User: The target is an activator of Hsp90 ATPase-like protein from Alphaproteobacteria.

Target sequence: MINPSSNYAHSVTGLFDVPAEAAFSFMADPVALGQWSLGCMNTQPVNQTGIHSGHSLFDGAQGFFEIDTDSNRLIVDYRLGSLEHMVPRVSARVVPAEICGLGQQQCYVTLTAWRSSDMDDTRWHRLCAAHEAEIYLIKSQCEATYSKV

Starting nanobody, numbered sequentially along the chain: DVQLVESGGGLVQPGGSLRLSCAASGFTFAFRLMSWFRQAPGKEREFIGAISALYGTTYYAVSEKGRFTISRDNSKNTLYLQMNSLRPEDTAVYYCAAGRYYGRLRDPSKYDYWGQGTLVTVSS

Predicted structure:
């Protein structure tokens, strides 16, 4: 029997009541990330190059990340790791909901992670559970931020 | 028909101050990361600093820390650069740029829109 998807990658999608550009801007903001990412809280710049650090709410460990985007496809890649070696194993994709027949003030946001070979089951399952919760935090924070624009 | 128009440049004495403005139109200013660059004669375009779209987080080149302040007013679609304690080596054409929130803020190729620049001359 093949158990194909839960051991390789995890995706979760939310429907946000904001235009796609607003959600993309929110997902691409590394300071905003520090308010929703349970594994990387209270983010702050490391230097002038856009690298940021945060700490895990789970174990207090410091982490580093860099954000890279494709604004034409509305993709936000989260490059994670050490200051010397970061890889894009978490990504967000924003899809305007009007493509799916919904309103222009709505969009889908999908958060995806790919499992690293060095990630044991405890860490992987924790990441998946965190992302399931985080999509609701992201939705709430993104919509609240947009309402003030 | 995106436009970024810098203003406020001119001649100023060493130790003086200038405030540059960059008026934006043709895109949703509030959703864009904005940056200042400068280019002195014979040199490559140099990153000064950036300010994020949503939370107004500022990023500065190390060499400019403490003298320059970046701010934005989203209600006026305007980016500002306050320059204090000016020196002759600050003489350059100053450009504003609009980008997407990339991890390589210093890389000019990561910015979609550029102004035509305003000249700042610091001389006795």
């Amino acid at each position: 029997m093949i158990n194909p998807s839960s051991n390789y990658a995890h995706s979760v999608t939310g429907l946000f009541d904001v235009p796609a550009e607003a959600a993309f801007s929110f997902m691409a903001d590394p300071v905003a990330l520090g308010q929703w990412s349970l594994g990387c809280m209270n983010t702050q710049p490391v230097n002038q190059t856009g690298i940021h650090s945060g700490h895990s709410l789970f174990d207090g460990a410091q982490g580093f990340f860099e954000i890279d985007t494709d604004s034409n496809r509305l993709i936000v890649d989260y490059r994670l790791g050490s200051l010397e070696h970061m890889v894009p194993r978490v990504s967000a994709r924003v899809v305007p909901a009007e493509i799916c027949g919904l309103g222009q003030q709505q969009c889908y946001v999908t958060l995806t992670a790919w499992r690293s070979s060095d990630m044991d089951d405890t860490r992987w399952h924790r990441l998946c559970a965190a992302h399931e919760a985080e999509i609701y935090l992201i939705k709430s924070q993104c919509e609240a931020t947009y309402s003030k624009v | 028909d995106v436009q970024l128009v810098e203003s406020g440049g001119g001649l100023v004495q060493p130790g003086g101050s200038l405030r540059l403005s960059c008026a934006a139109s043709g895109f949703t200013f509030a959703f864009r990361l904005m940056s200042w660059f400068r280019q002195a004669p014979g040199k490559e375009r140099e990153f000064i600093g950036a300010i994020s779209a949503l939370y107004g987080t500022t990023y500065y080149a190390v060499s400019e820390k403490g003298r320059f302040t970046i701010s934005r007013d989203n209600s006026k679609n305007t980016l500002y650069l306050q320059m204090n304690s000016l020196r002759p080596e600050d003489t350059a054409v100053y450009y504003c740029a609009a980008g997407r929130y990339y991890g390589r803020l210093r890389d000019p190729s990561k910015y979609d829109y550029w102004g035509q620049g305003t000249l700042v001359t610091v001389s006795s």

Expert: All structures and binding outcomes here are computational estimates, and none has been measured.

User: The first trial is Phe31Arg in CDR1. Phe31 rests against the target's Glu21, Ala22 and Tyr146, and its backbone hydrogen-bonds to Ser25. Is this variant a poorer binder than the starting design?

Expert: Yes, it is predicted to be poorer. The arginine touches target Tyr146 and Val149 and bonds to the Tyr146 backbone, but leaves Glu21, Ala22 and Ser25. A flat ring probably fits between these helical residues better than a flexible, charged chain. The starting design remains the parent sequence.

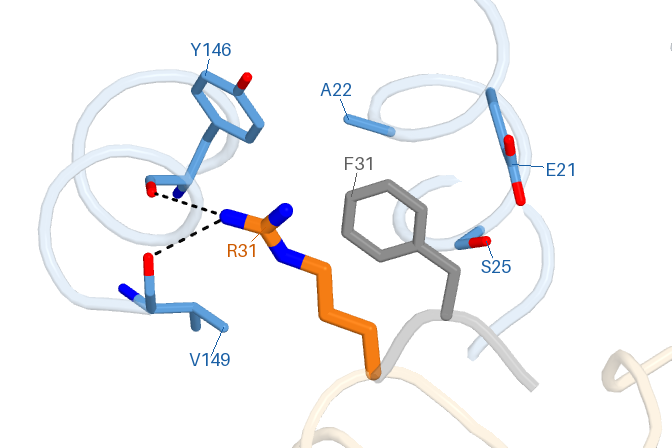
Phe31Arg, with the old side chain gray, the new one orange, and target residues including Glu21, Ser25 and Tyr146 blue. Each close-up shows one of several predicted models, with close polar atoms joined by dashes; the description keeps to bonds found in a majority of the models.

User: Tyr59 in CDR2 lies against target Pro45 and His52 and hydrogen-bonds to the histidine. Does Tyr59Arg improve binding over the parent sequence?

Expert: No, predicted binding declines sharply. The variant cannot be placed reliably on the target, so its contacts are unknown. The tyrosine's combination of ring packing and hydrogen bonding may be hard to replace.

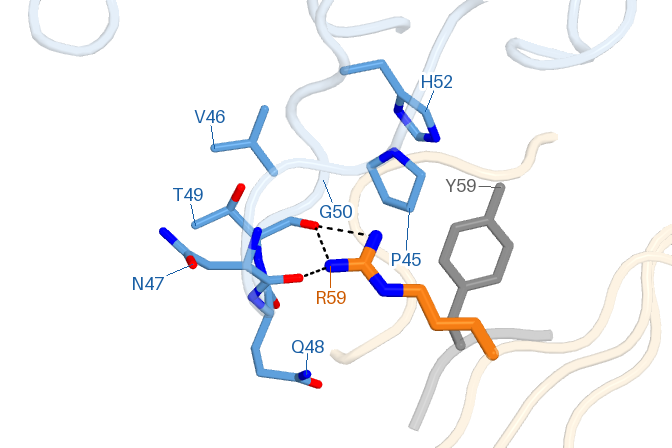
Tyr59Arg, shown with target Pro45, Gln48 and His52.

User: Next come Leu54Val, Tyr101Ile and Tyr102Glu together. Leu54 touches target Ser25, Phe26 and Thr145. In CDR3, Tyr101 grazes target Ala28 and Thr69, and Tyr102 grazes Ile67. Does the nanobody bind better with these mutations?

Expert: No, it is expected to bind worse, so they are dropped. No dependable binding arrangement emerges, and the loss cannot be assigned to any one mutation.

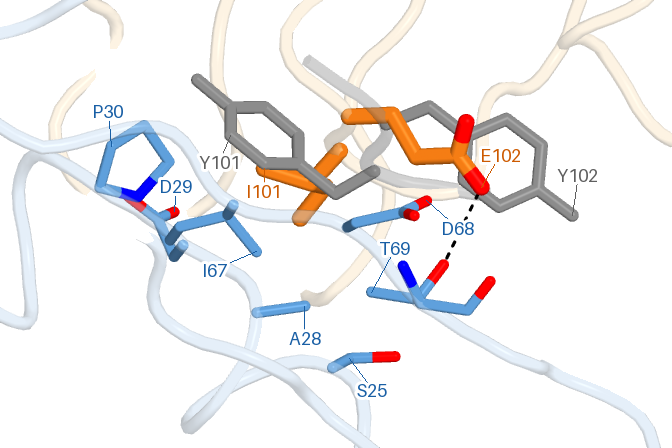
Tyr101Ile and Tyr102Glu, shown with target Ala28, Ile67 and Thr69.

User: Arg100 in CDR3 leans on target Ser71. Does the Arg100Tyr variant bind less or more avidly than the parent sequence?

Expert: Far more avidly, by prediction. The tyrosine keeps the contact with target Ser71, adds Glu21, Phe24 and Ser25, and hydrogen-bonds to Glu21. Its ring probably covers this helix face while its hydroxyl satisfies the acidic side chain. Arg100Tyr joins the parent sequence.

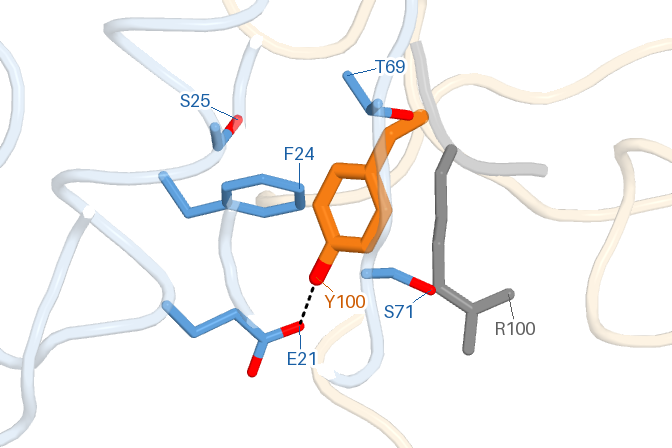
Arg100Tyr, shown with target Glu21, Phe24, Ser25 and Ser71.

User: Ser52 brushes target Asp29, Tyr100 holds those new contacts, and Tyr101 now meets target Pro30 and His52. Do Ser52Leu, Tyr100Leu and Tyr101Asp together compromise binding?

Expert: Yes, they compromise modelled binding and are not kept. Leu52 reaches target Pro30, and Asp101 bonds to target Thr69 and Ser71. Leu100, however, loses target Phe24, Ser25 and the Glu21 hydrogen bond. Removing that ring may outweigh the added bonds, though the trial does not isolate it.

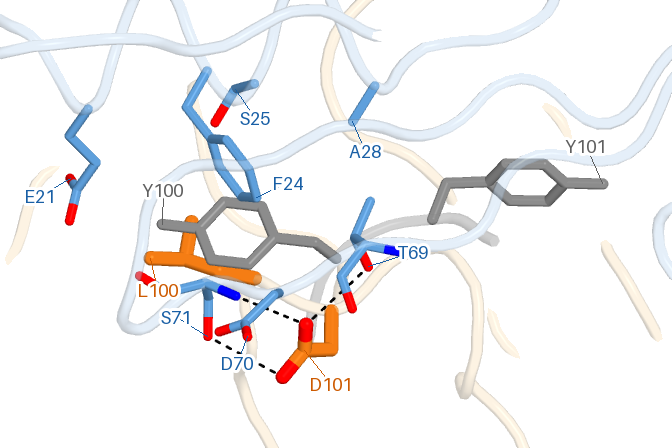
Tyr100Leu and Tyr101Asp, shown with target Glu21, Phe24, Thr69 and Ser71.

User: Gly103 makes a backbone-to-backbone hydrogen bond with Ile67 on a target strand. What does Gly103Ser do to affinity?

Expert: It raises predicted affinity. Serine preserves that pairing, adds hydrogen bonds to the backbones of target Gly50 and Ile67, and nestles against Gly50 and Glu66. A small hydroxyl-bearing side chain seems able to reinforce the pairing without crowding it. Gly103Ser is carried forward alongside Arg100Tyr.

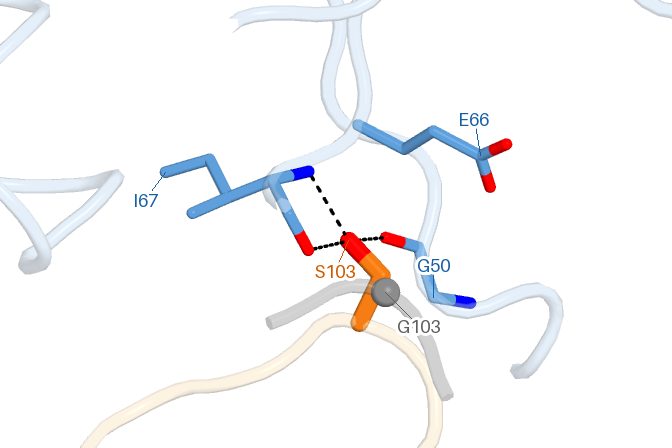
Gly103Ser, shown with target Gly50, Glu66 and Ile67.

User: Now Ser52Gly accompanies the reversions Tyr100Arg and Ser103Gly. Ser52 skims target Asp29, Tyr100 covers the helix around target Phe24, and Ser103 bonds to target Gly50 and Ile67. Is this a poorer binder than the parent sequence?

Expert: Yes, much poorer in the predictions. Gly52 has no stable contact, and Gly103 keeps only the backbone pairing. Arg100 touches target Phe24 and forms a salt bridge with Glu21, which apparently cannot make up for undoing two favorable mutations.

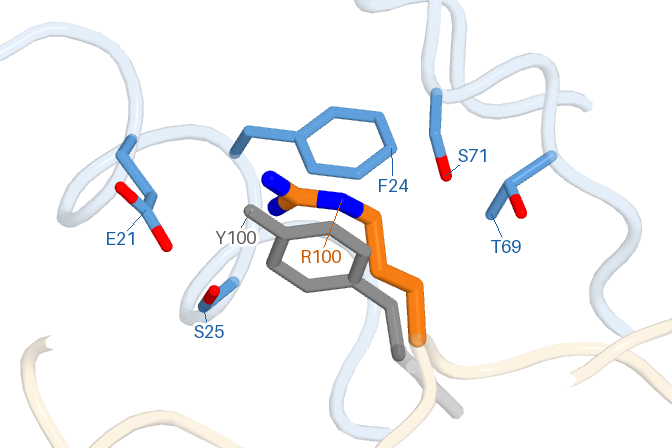
Tyr100Arg, shown with target Glu21, Phe24 and Ser71.

User: In the parent sequence, Tyr101 sits against target Pro30 and Ile67, with its backbone bonded to Thr69. Does Tyr101Phe improve binding?

Expert: No, computed binding is on a par, so Tyr101 stays. Phenylalanine keeps those contacts and adds target Gly50 and His52, while the binder's Ser103 loses its bond to Gly50. The tyrosine hydroxyl appears dispensable here.

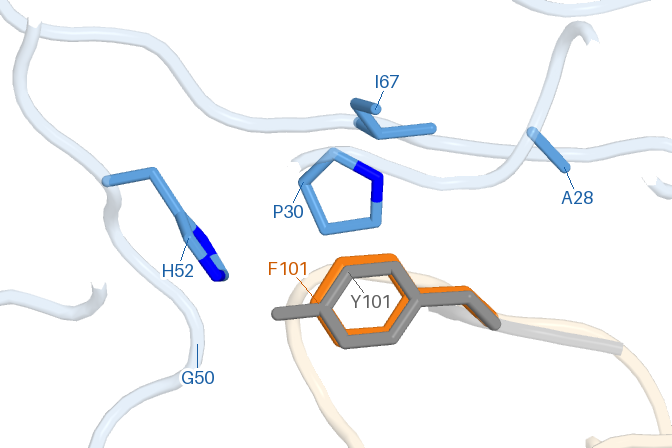
Tyr101Phe, shown with target Pro30, Gly50, His52 and Ile67.

User: Tyr55 in CDR2 contacts target Asp29, Val31 and Ala32. Does the nanobody bind better with Tyr55Trp?

Expert: No, it is predicted to bind far worse. Tryptophan retains target Ala32 and reaches Gln35, but comes away from Asp29 and Val31. The larger ring system may be too bulky to settle where the tyrosine does.

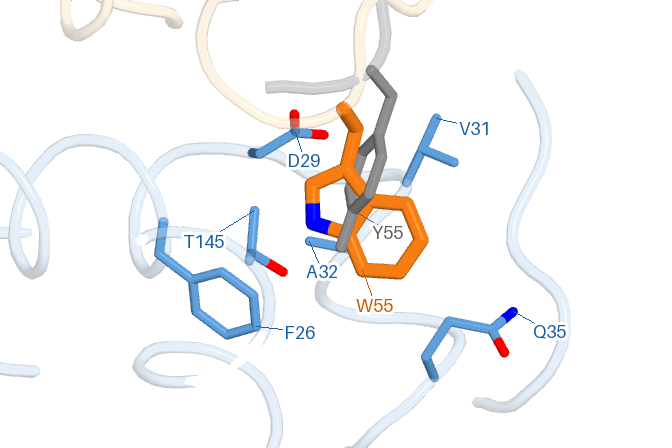
Tyr55Trp, shown with target Asp29, Val31, Ala32 and Gln35.

User: Arg104 in CDR3 makes no lasting contact with the target. Does the Arg104Met variant bind less or more avidly?

Expert: Less avidly, as modelled. Methionine makes no lasting contact either, so direct contacts do not explain the result. The binder's Tyr101 loses its packing against target Pro30 and Ile67 and its bond to Thr69, which hints that Arg104 influences the loop's shape.

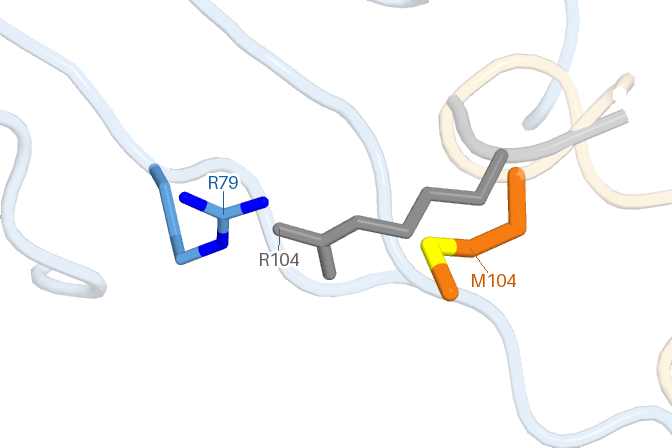
Arg104Met, shown with target Arg79.

User: The next trial combines Phe31Tyr, Tyr100Arg and Ser103Gly. Phe31 lies among target Glu21, Ala22 and Tyr146, Tyr100 bonds to target Glu21, and Ser103 to target Gly50 and Ile67. Does the combination compromise binding?

Expert: Yes, predicted binding suffers greatly. Tyr31 keeps the ring contacts but lacks the backbone bond to target Ser25. Arg100 touches target Phe24 and Ser71 without engaging Glu21, and Gly103 retains only its backbone pairing. The two reversions are the likeliest cause, given the earlier single mutations.

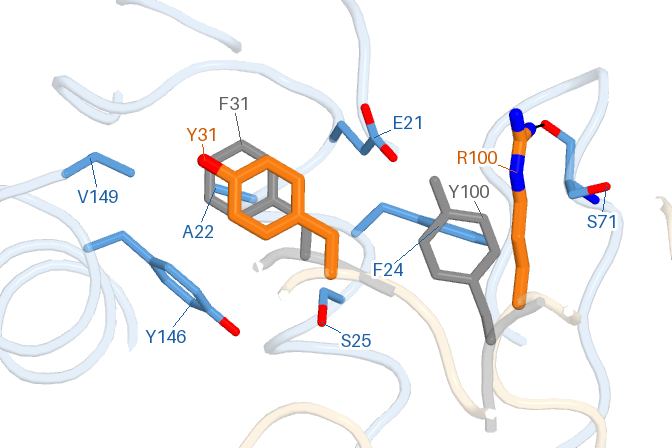
Phe31Tyr and Tyr100Arg, shown with target Glu21, Phe24, Ser71 and Tyr146.

User: Suppose Phe31Tyr comes with Tyr55Ser and Tyr102Phe instead. Phe31 has the same neighbors, Tyr55 covers target Asp29, Val31 and Ala32, and Tyr102 touches target Asp68. What does this do to affinity?

Expert: It leaves expected affinity about the same, and the parent sequence stands. Tyr31 preserves the phenylalanine's contacts, including the bond to target Ser25. Ser55 bonds to target Asp29 through both side chain and backbone and still touches Val31, while Phe102 only grazes target Ile67 and Thr69. Gains and losses may cancel.

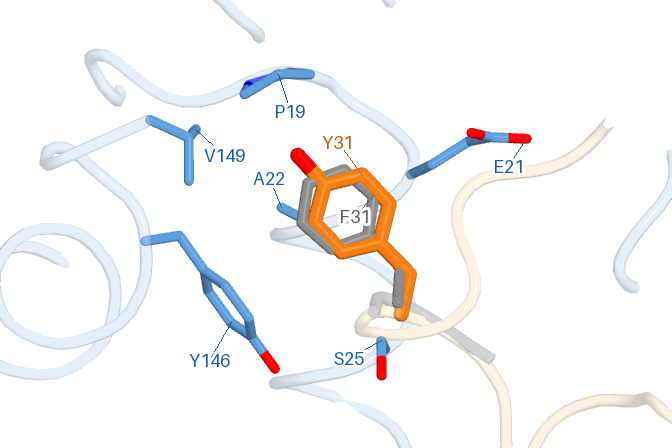
Phe31Tyr, shown with target Glu21, Ala22, Ser25 and Tyr146.

User: Ala53 in CDR2 makes only glancing contact with target Ser25. Is the Ala53Val variant a poorer binder?

Expert: Yes, it is computed to be poorer, although valine gains a contact with target Tyr146. That contact does not explain the decline. Possibly a branched side chain is awkward at this point in the loop.

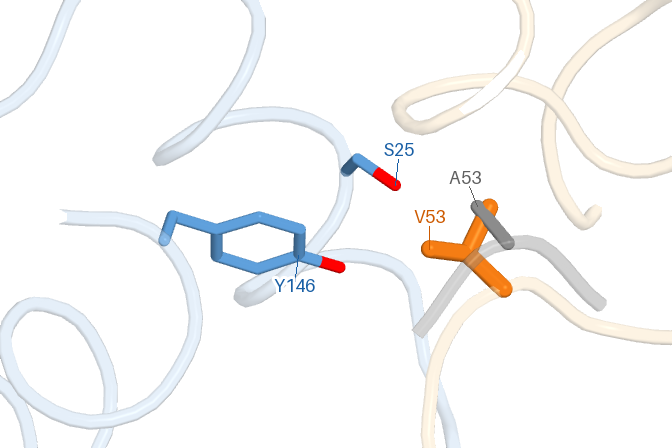
Ala53Val, shown with target Ser25 and Tyr146.

User: Thr28 in CDR1 just reaches target Glu21, Tyr101 engages target Pro30, Ile67 and Thr69, and Tyr102 meets target Asp68. Does binding improve with Thr28Val, Tyr101Val and Tyr102Ile?

Expert: No, predicted binding falls steeply. Val28 has no consistent contact, Val101 merely brushes target Thr69, and Ile102 shifts onto target Pro30. The binder's Ser103 also loses hold of target Gly50. Adjacent beta-branched residues might distort CDR3, but the three effects cannot be separated.

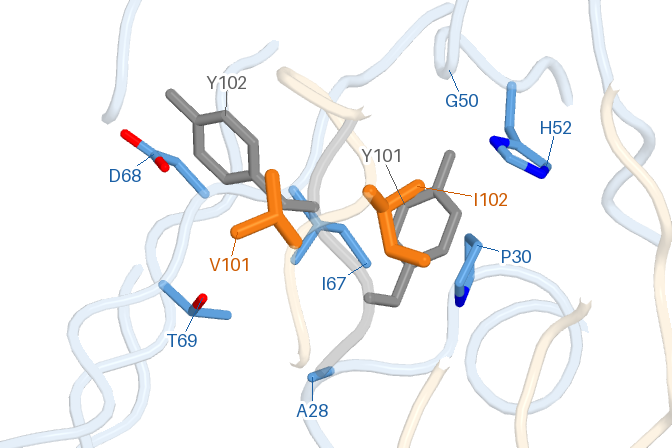
Tyr101Val and Tyr102Ile, shown with target Pro30, Gly50, Asp68 and Thr69.

User: Tyr101Ser alone replaces the ring lying against target Pro30 and Ile67. Does the nanobody bind better with it?

Expert: No, about the same by prediction, so it is not adopted. Serine hardly reaches target Thr69, and the binder's Ser103 loses some bonds. Meanwhile, binder Leu54, Tyr59 and Tyr60 gain contacts with target Asp29, Pro45 and Gln48, respectively. These may compensate, and the ring at 101 appears to matter less than its contacts suggest.

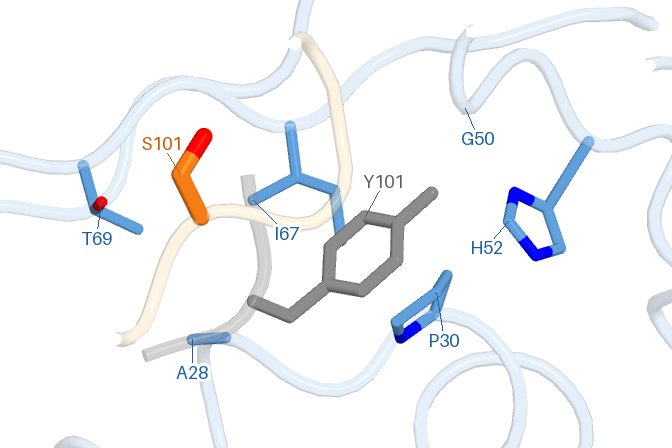
Tyr101Ser, shown with target Pro30, Ile67 and Thr69.

User: Phe31Lys replaces the ring that meets target Glu21, Ala22 and Tyr146. Does this variant bind less or more avidly than the parent sequence?

Expert: Much less avidly, according to the predictions. Lysine keeps the backbone bond to target Ser25 but none of the packing. As with arginine, a positive charge seems a poor substitute for an aromatic surface, even with target Glu21 nearby.

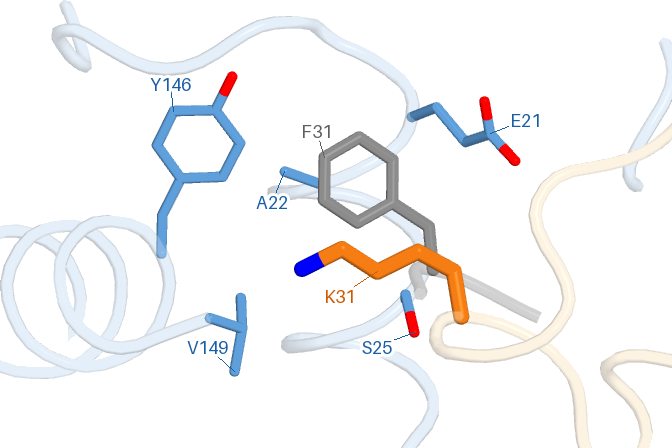
Phe31Lys, shown with target Glu21, Ala22, Ser25 and Tyr146.

User: Tyr55 still rests on target Asp29, Val31 and Ala32. Does Tyr55Ser on its own compromise binding?

Expert: Yes, it weakens modelled binding. Serine hydrogen-bonds to target Asp29 and touches Val31 but gives up Ala32, and the binder's Tyr101 slips off target Pro30 and Ile67. In this setting, the new bonds probably do not repay the lost packing.

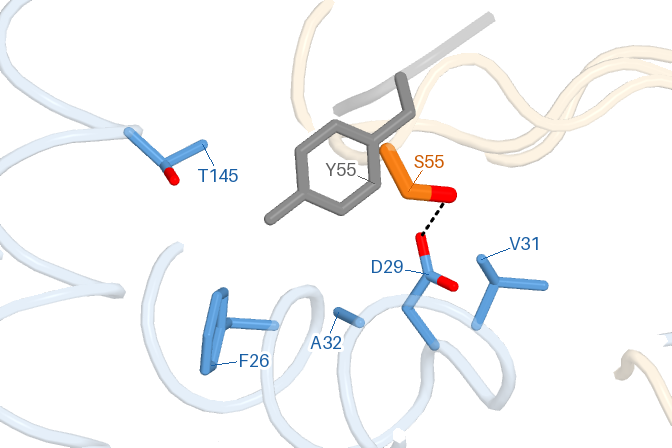
Tyr55Ser, shown with target Asp29, Val31 and Ala32.

User: Leu54 contacts target Phe26 and Thr145, Tyr55 covers target Asp29, Val31 and Ala32, and Tyr102 touches target Asp68. What do Leu54Val, Tyr55Ser and Tyr102Ser together do to affinity?

Expert: They raise predicted affinity, and all three are kept. Val54 settles against target Ser25, Phe26 and Asp29, and both Ser55 and the unchanged Ser52 hydrogen-bond to target Asp29. Ser102 only skims the target strand from Ile67 to Thr69. Smaller side chains may let CDR2 fit more closely around that aspartate. Since Tyr55Ser alone is unfavorable, the gain can be credited only to the combination.

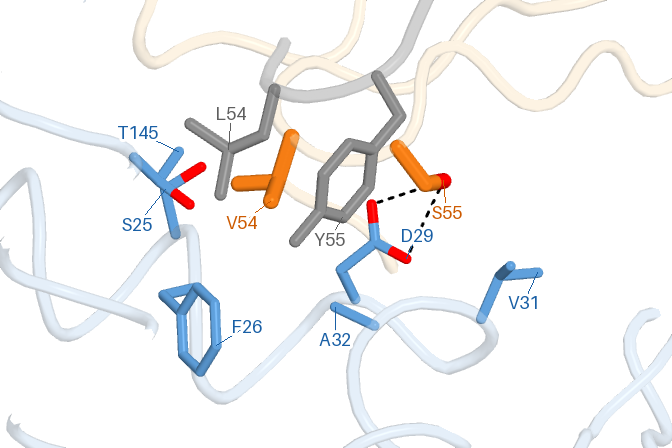
Leu54Val and Tyr55Ser, shown with target Ser25, Phe26, Asp29 and Val31.

User: Which design ranks best overall?

Expert: The one carrying Leu54Val, Tyr55Ser, Arg100Tyr, Tyr102Ser and Gly103Ser. It is predicted to bind far better than the starting design, and its interface is modelled with confidence.

Final sequence: DVQLVESGGGLVQPGGSLRLSCAASGFTFAFRLMSWFRQAPGKEREFIGAISAVSGTTYYAVSEKGRFTISRDNSKNTLYLQMNSLRPEDTAVYYCAAGYYSSRLRDPSKYDYWGQGTLVTVSS

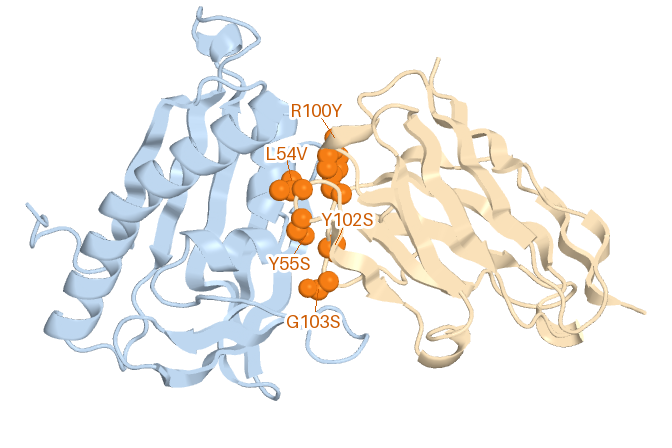
The final complex, with the target pale blue, the binder pale orange, and side chains that differ from the start as orange spheres.

User: What does this target want from a binder?

Expert: The predictions favor aromatic rings at three binder positions. Phe31 fits among target Glu21, Ala22 and Tyr146, and tyrosine seems tolerable there too. Tyr100 covers target Phe24 and bonds to Glu21, and Tyr59 meets target Pro45 and His52. Arginine fares worse at all three, as does lysine at 31.

They also favor small hydrogen-bonding side chains elsewhere: Ser103 against the backbone of target Gly50 and Ile67, and Ser52 and Ser55 around target Asp29. Ser55 is part of a gain only alongside Val54 and Ser102. Position 101 is more permissive, accepting phenylalanine or serine.

The predictions argue against tryptophan at 55, valine at 53, and methionine in place of Arg104, even though that arginine has no steady hold on the target.